The starting design was a 64-residue, two-helix minibinder against a secretion system C-terminal sorting domain-containing protein.

Target: MKKSYFVILFFTTLFFASQNGFSQNNNGKDFAHNNIENLSIYPNPVTNNQTVIYINSKNNLTKKIEFYDILGKLISTTYINRKELNIAHLNRGVYILKITENNITEVKKLVIK

Starting design: SIEALERILEIIHSIREYLAKEYYELFEKTPDPNSPELMEIFGMLLSLFHMQRATEEMIEELSQ

The predicted pose of the binder on its target:
């Protein structure tokens, strides 16, 4: 099974390359773009059994927060209009946060120790 | 076909399970989430995350 790891990497790379492309016009405005200006989440890693973290961005508008586990399963969706984000429902682990502000989406890794 | 896309989702899920297991096994040994090995595995997991979303969208469109 781990010997197939090389094959998995090959298919992942090929699929990613064909999708994000190589002759797309994602040049310059693409992302590179940091999608949501000055987006930060803190603390990260989360320690000391904290149940609230903070999300900050330049415009600090209402954000849709989608929590995914490391397997890519959607755990929950919430909207915040302030910087505080409740994470009491998350166990120790690594998560993917898909954050949308003003129709701009950015993905962040969240580590909970 | 939808069946082919569903097969692709099964393969993606299997691969993510292996990588997630490897990620957490290494994470237990190396508490720095920014280590090169952890970053590499997470990068692959993130790529698979995007592929799964795209595949699910294709299935949904074909099911309309």
């Amino acid at each position: 099974m781990k010997k197939s790891y090389f094959v998995i990497l090959f298919f992942t790379t090929l699929f990613f390359a064909s999708q994000n492309g190589f002759s797309q016009n994602n040049n310059g405005k693409d992302f590179a773009h940091n999608n949501i200006e000055n987006l930060s989440i803190y603390p990260n890693p989360v320690t000391n059994n904290q149940t609230v973290i903070y999300i900050n961005s330049k415009n600090n508008l209402t954000k849709k927060i989608e929590f995914y586990d490391i397997l890519g399963k959607l755990i929950s969706t919430t909207y915040i209009n302030r910087k505080e984000l409740n994470i009491a429902h998350l166990n120790r682990g690594v998560y993917i946060l898909k954050i949308t502000e003003n129709n701009i989406t950015e993905v962040k890794k969240l580590v909970i120790k | 076909s939808i069946e082919a896309l569903e097969r692709i989702l099964e393969i993606i899920h299997s691969i993510r399970e292996y990588l997630a297991k490897e990620y957490y096994e290494l994470f237990e040994k190396t508490p720095d989430p920014n280590s090169p090995e952890l970053m590499e595995i997470f990068g692959m997991l993130l790529s698979l995350f995007h592929m799964q979303r795209a595949t699910e969208e294709m299935i949904e469109e074909l099911s309309q």

Binder helix 1 lay against target I70, L71 and V94, and the connecting loop reached target V111 and K113. Helix 2 rested on target strand residues including Y68, I96 and K109. No binding was measured; every structure and effect described here came from a computational prediction.

## Round 1

The first mutations were R16->Y and E28->M. Binder R16 had packed on target L71 and hydrogen-bonded to its backbone, while E28 had formed a salt bridge with target R92. The prediction was that the pair weakened binding severely, and no reliable pose emerged. A bulky ring beside L71 or the loss of the charge pair could have been responsible.

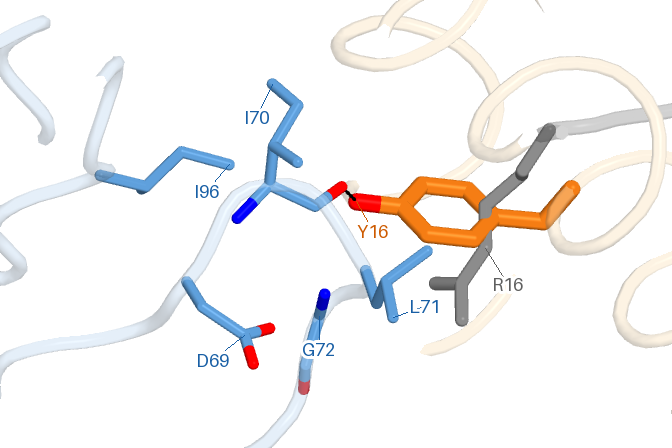
R16->Y near target I70, L71 and G72, with the old side chain in gray, the new one in orange and target residues in blue. In every panel, a dashed line is a polar contact in that particular model; the text counts only contacts that most of the models share.

## Round 2

R16->P was paired with F49->Q. Binder R16 had gripped target L71, and F49 had covered target Y68, G72 and I96. Together they pushed predicted binding sharply downward, leaving the placement uncertain. Proline tends to disrupt helices and glutamine is a polar substitute for a hydrophobic ring, so either was a plausible cause.

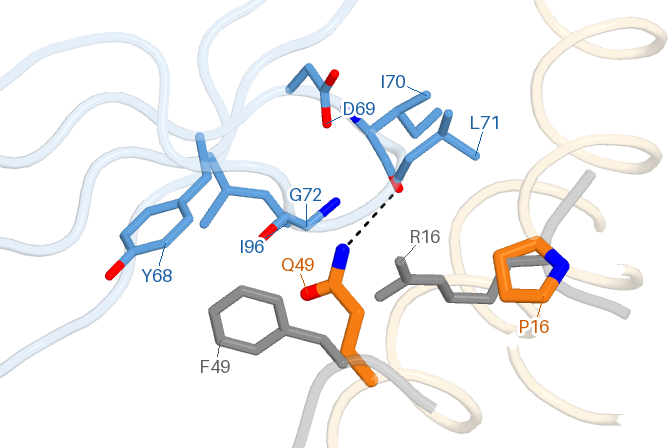
R16->P and F49->Q near target Y68, L71, G72 and I96.

## Round 3

S47->E changed a helix 2 residue with no consistent target contact. With it in place, the binder roughly matched the incumbent in predicted binding and was not kept. The glutamate found no partner either, which probably explained its small effect. The pose shifted, bringing binder R53 near the like-charged target K98.

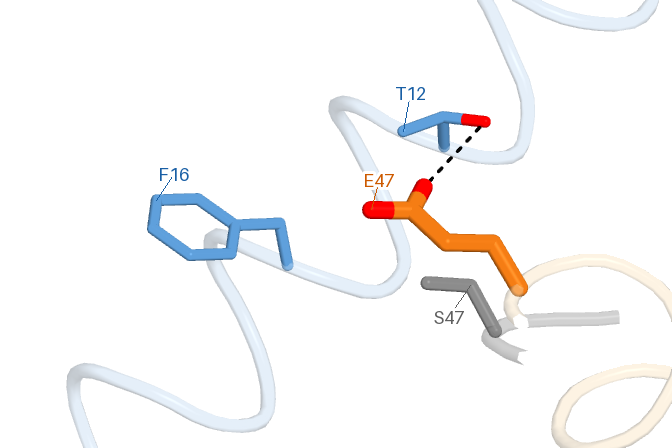
S47->E with target T12 and F16.

## Round 4

F49->A alone removed the ring lying on target Y68, G72 and I96. The variant was predicted to lose much of its affinity, and it had no dependable pose. A methyl group was presumably too small to cover this patch.

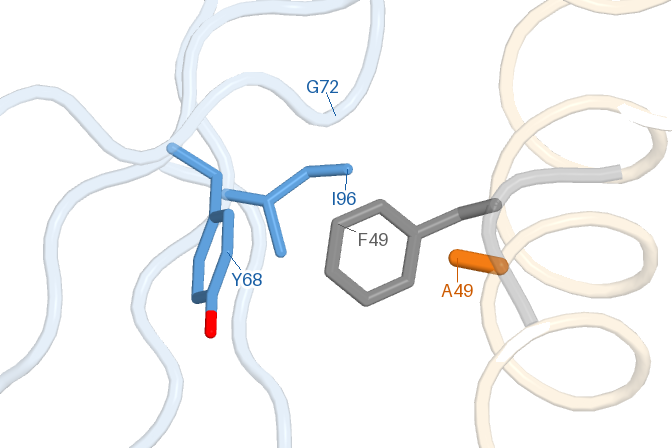
F49->A with target Y68, G72 and I96.

## Round 5

E28->D shortened the acid paired with target R92. The model suggested that this strengthened binding, and the variant became the incumbent. The salt bridge survived, and in the shifted pose binder F27 gained packing on target V94. The shorter side chain may have let the end of helix 1 settle more snugly.

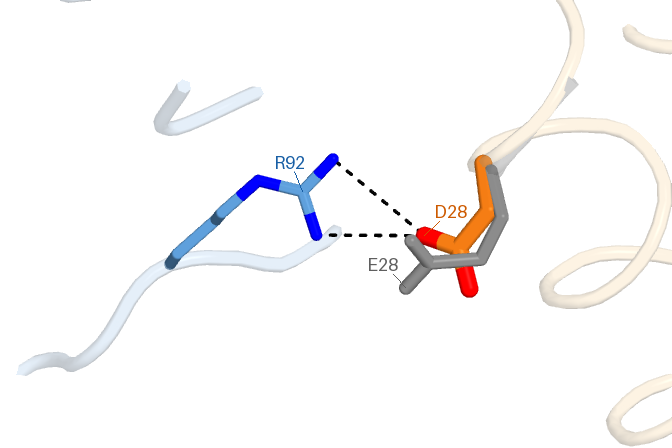
E28->D beside target R92, with the old binder overlaid on the new pose.

## Round 6

A20->D replaced a small helix 1 residue packed on target L71. It drove computed binding steeply downward, and the binder could not be placed with confidence. A carboxylate pressed against leucine would likely have shed water without gaining a partner, in a spot that may also have been cramped.

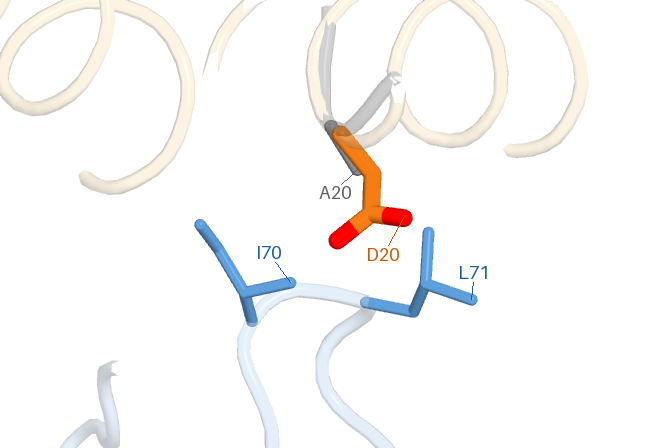
A20->D with target I70 and L71.

## Round 7

F42->E altered the helix 2 ring resting on target V94, I96 and K109. Carrying it, the binder underperformed the incumbent in the prediction. E42 still touched V94 and formed a salt bridge with K109, but lost I96. Although the shifted pose added contacts elsewhere, binder F27 left target V94 and binder P31 lost its backbone hydrogen bond to target K113. The charge pair apparently could not replace the hydrophobic cover.

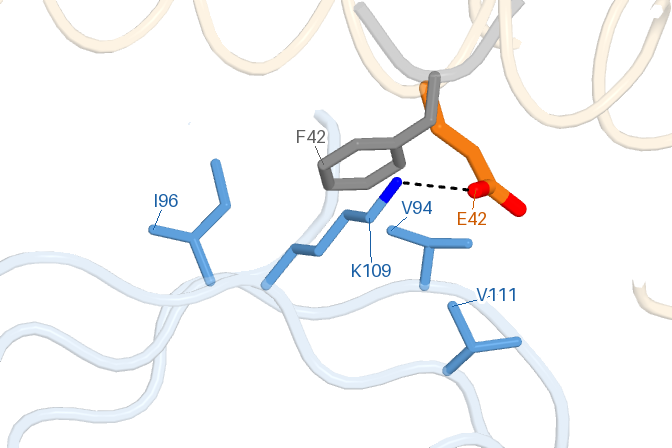
F42->E among target V94, I96, K109 and V111.

## Round 8

A20->V and Y23->L came together. Binder A20 had touched target L71, and Y23 had lain across target I70 and V94. This variant was expected to lose affinity heavily, and it gave no trustworthy pose. Both replacements were hydrophobic, pointing to shape: valine may have crowded L71, or leucine may have lacked the ring's reach.

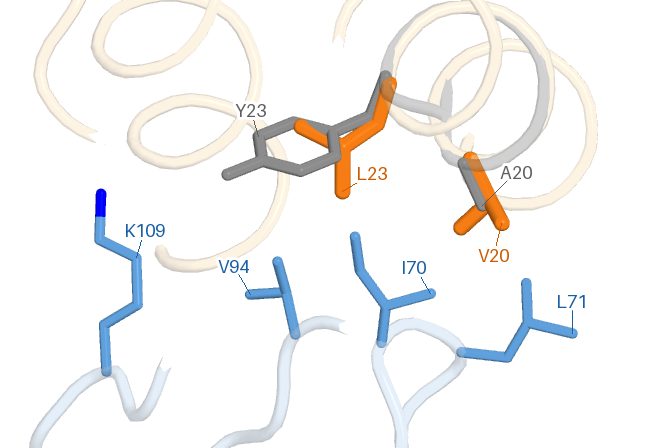
A20->V and Y23->L near target I70, L71 and V94.

## Round 9

P36->E and H50->D added acids to helix 2, where P36 had no steady contact and H50 grazed target V107. By the model's estimate, they weakened binding. The pose moved and neither acid engaged the target. Such small contact changes did not explain the decline.

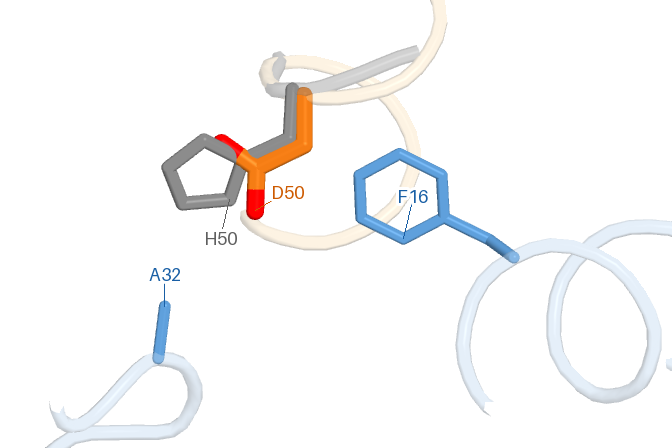
H50->D with target F16 and A32, the old binder overlaid on the new pose.

## Round 10

R16->Y returned alongside Y23->V, replacing the binder's contacts with target L71 and with target I70 and V94, respectively. Predicted binding fell a long way, and no convincing pose was found. The result echoed rounds 1 and 8, but could not distinguish added bulk at 16 from lost ring surface at 23.

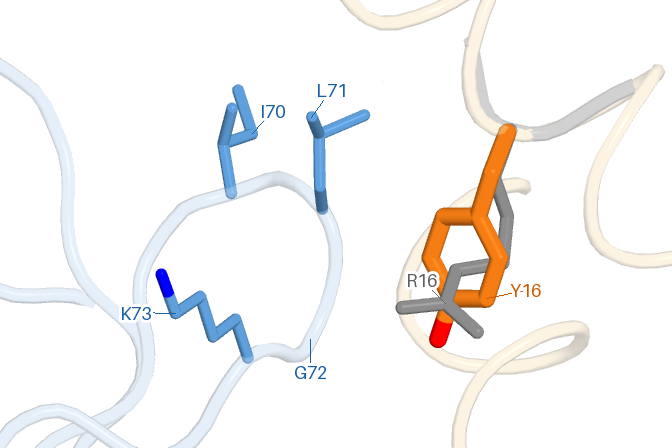
R16->Y near target I70, L71, G72 and K73.

## Round 11

R16->L and F49->L replaced the arginine bonded to target L71 and the ring on target Y68, G72 and I96. With both leucines, the binder was predicted to be about level with the incumbent, which stayed. L16 only brushed L71, while L49 packed on L71 and G72. The pose adjusted, with binder L46 picking up target I96. The arginine's hydrogen bond thus seemed dispensable, and leucine apparently supplied enough nonpolar bulk at 49.

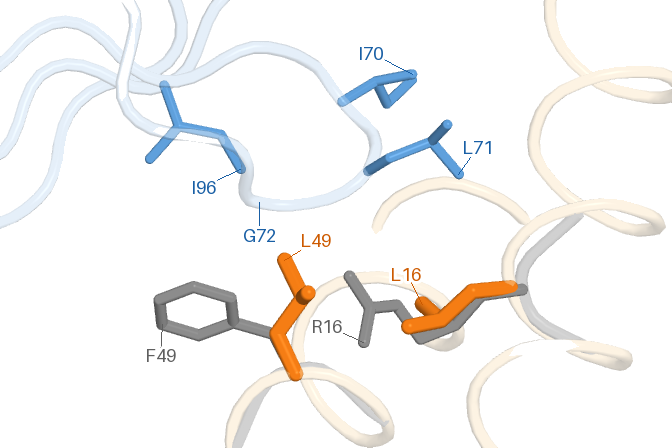
R16->L and F49->L near target I70, L71, G72 and I96, with the old binder overlaid on the new pose.

## Round 12

I8->R and R53->Q changed marginal contacts: binder I8 had grazed target I8, and binder R53 had grazed target Y68 and G72. The variant gained predicted affinity and became the incumbent. R8 packed on target N20, and Q53 hydrogen-bonded to target K98. In the new pose, binder M44 reached target F6, and binder M51 reached target T13 and A17. A neutral acceptor plausibly suited K98 better than another positive charge, though neither mutation was tested alone.

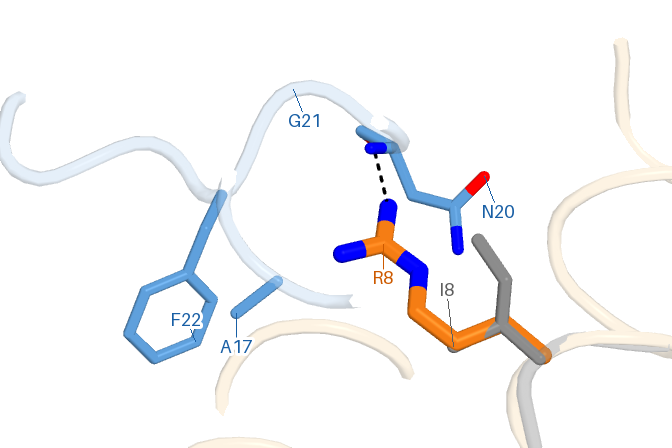
I8->R near target A17, N20, G21 and F22, with the old binder overlaid on the new pose.

## Round 13

R16->A was combined with M44->K. Binder R16 still held target L71, and M44 packed on target F6 and F10. The model indicated much stronger binding, and both mutations were carried forward. A16 only skimmed L71, K44 skimmed target F11, and the shift took binder M51 off target T13 and A17. These thinner contacts did not explain the gain. Helix-favoring alanine may have eased the fit, but its share could not be separated from the lysine's.

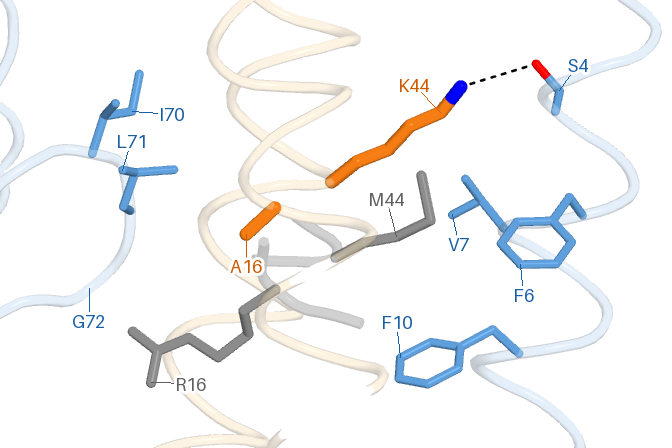
R16->A and M44->K near target F6, F10, I70 and L71.

## Round 14

I12->F enlarged a binder residue that lightly touched target F10 and L14. Predicted binding hardly moved, and the incumbent stayed. F12 packed on target F15 and the shifted pose added other packing, but binder Q52 lost its hydrogen bond to the target G72 backbone. Gains and losses may have cancelled.

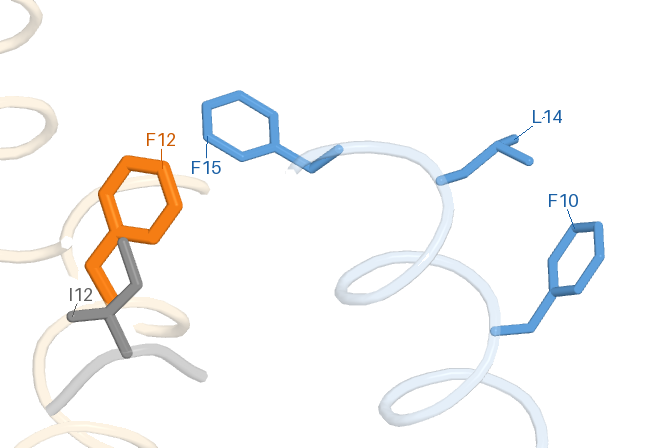
I12->F with target F10, L14 and F15.

## Round 15

P33->Q and M51->V replaced a loop proline on target V111 and K113 and a methionine on target F11 and L14. So modified, the binder about equalled the incumbent in modelled binding and was set aside. Q33 touched target P45 instead, and V51 made no lasting contact. Neither original contact seemed essential.

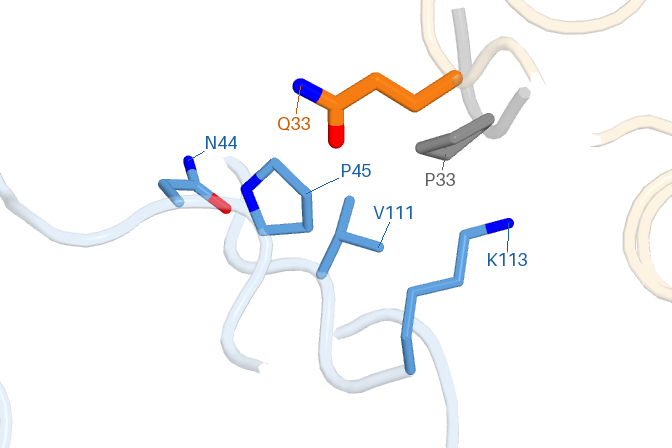
P33->Q near target N44, P45, V111 and K113.

## Round 16

P33->S changed only the proline resting on target V111 and K113. The variant was expected to retain roughly the incumbent's affinity and did not replace it. Serine kept the V111 contact, again suggesting a tolerant loop position.

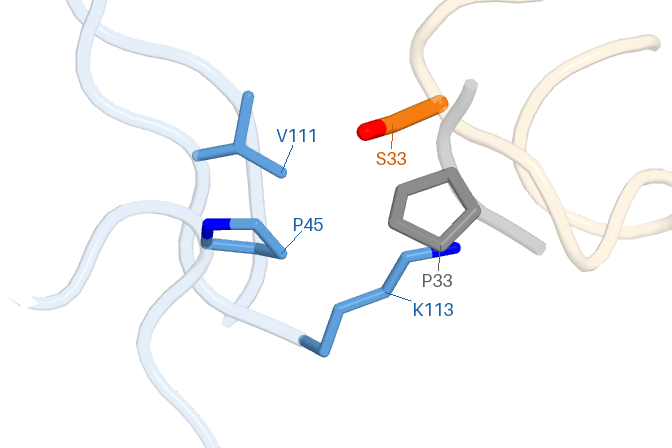
P33->S with target P45, V111 and K113.

## Round 17

Y18->F removed the hydroxyl from a binder ring packed on target K3. The prediction left binding about unchanged, and the incumbent remained. F18 packed on target I8 instead, so the hydroxyl probably contributed little.

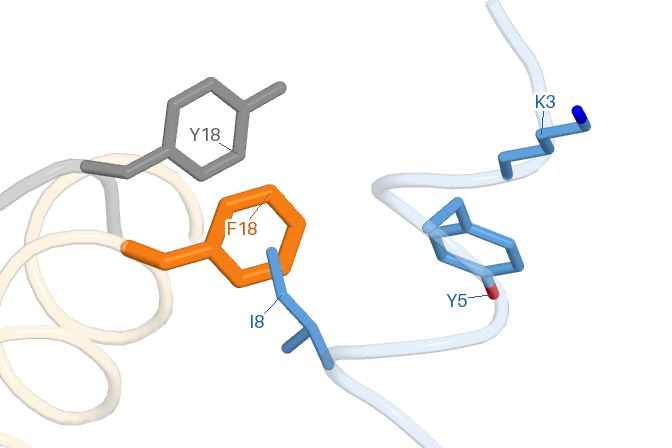
Y18->F with target K3, Y5 and I8.

## Round 18

I11->R and K44->R replaced binder residues that packed on target F10 and grazed target F11, respectively. They moved computed binding neither clearly up nor down and were not adopted. The pose shifted and neither arginine held a contact, suggesting that these contacts with the target's N-terminal helix carried little weight.

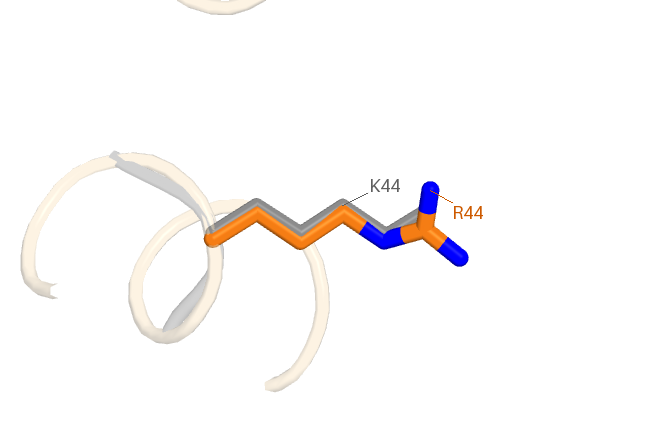
K44->R with the old binder overlaid on the new pose and no target residue close enough to draw.

## Round 19

Y23->F and Y24->F removed neighboring hydroxyls. Binder Y23 had packed on target I70 and V94, while Y24 had packed on target I70 and G93 and hydrogen-bonded to the V94 backbone. With this pair, the binder fell far short of the incumbent in predicted binding. Both rings packed on I70 and V94, but the hydrogen bond was gone. As the pose shifted, binder F27 left target R92 and binder P33 left target V111, despite new packing on the target's N-terminal helix. The Y24 hydroxyl was the likeliest missing anchor, although it was not tested separately.

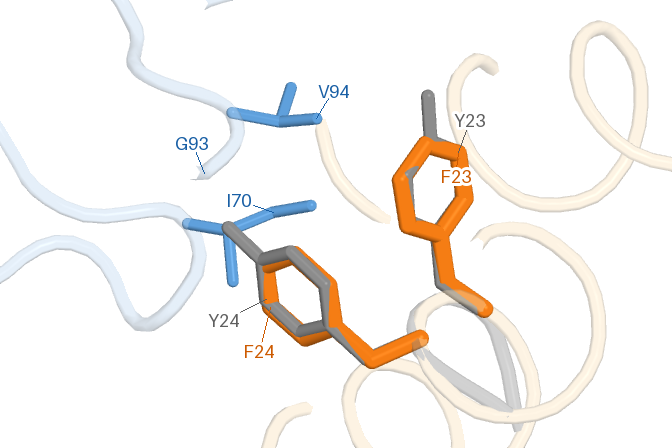
Y23->F and Y24->F near target I70, G93 and V94, with the old binder overlaid on the new pose.

## What the predictions favored

The best design came from round 13 and carried I8->R, R16->A, E28->D, M44->K and R53->Q. It had a confidently modelled interface and was predicted to bind far better than the start.

Final design: SIEALERRLEIIHSIAEYLAKEYYELFDKTPDPNSPELMEIFGKLLSLFHMQQATEEMIEELSQ

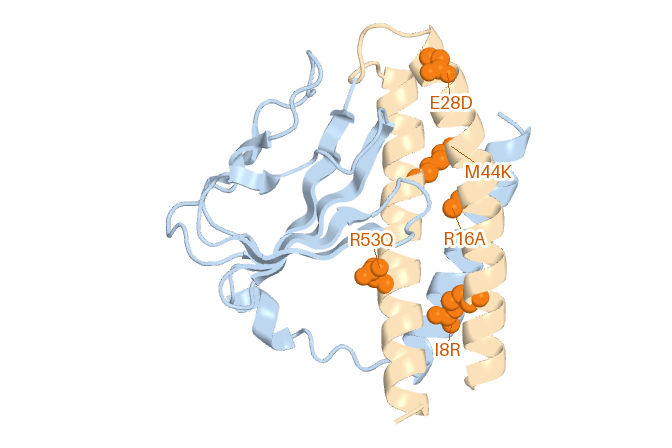
The final complex, with the target in pale blue, the binder in pale orange and side chains that differ from the start as orange spheres.

The predictions favored hydrophobic cover over target Y68, I70, L71, V94 and I96. On the binder, that meant a small alanine at 20, tyrosines at 23 and 24, phenylalanine at 42, and a large nonpolar residue at 49. Polar partners framed this patch: binder Y24 with the target V94 backbone, a short acid at 28 with target R92, and a neutral amide at 53 with target K98. Alanine at 16 and lysine at 44 were favored as a pair, while binder positions 11, 12, 18, 33, 47 and 51 tolerated the substitutions tried.

The changes to avoid were acids at binder 20 or 42 and alanine at 49. On the evidence of paired mutations only, the predictions also disfavored tyrosine or proline at 16, losing the ring at 23, adding acids at both 36 and 50, and removing the hydroxyls from both 23 and 24.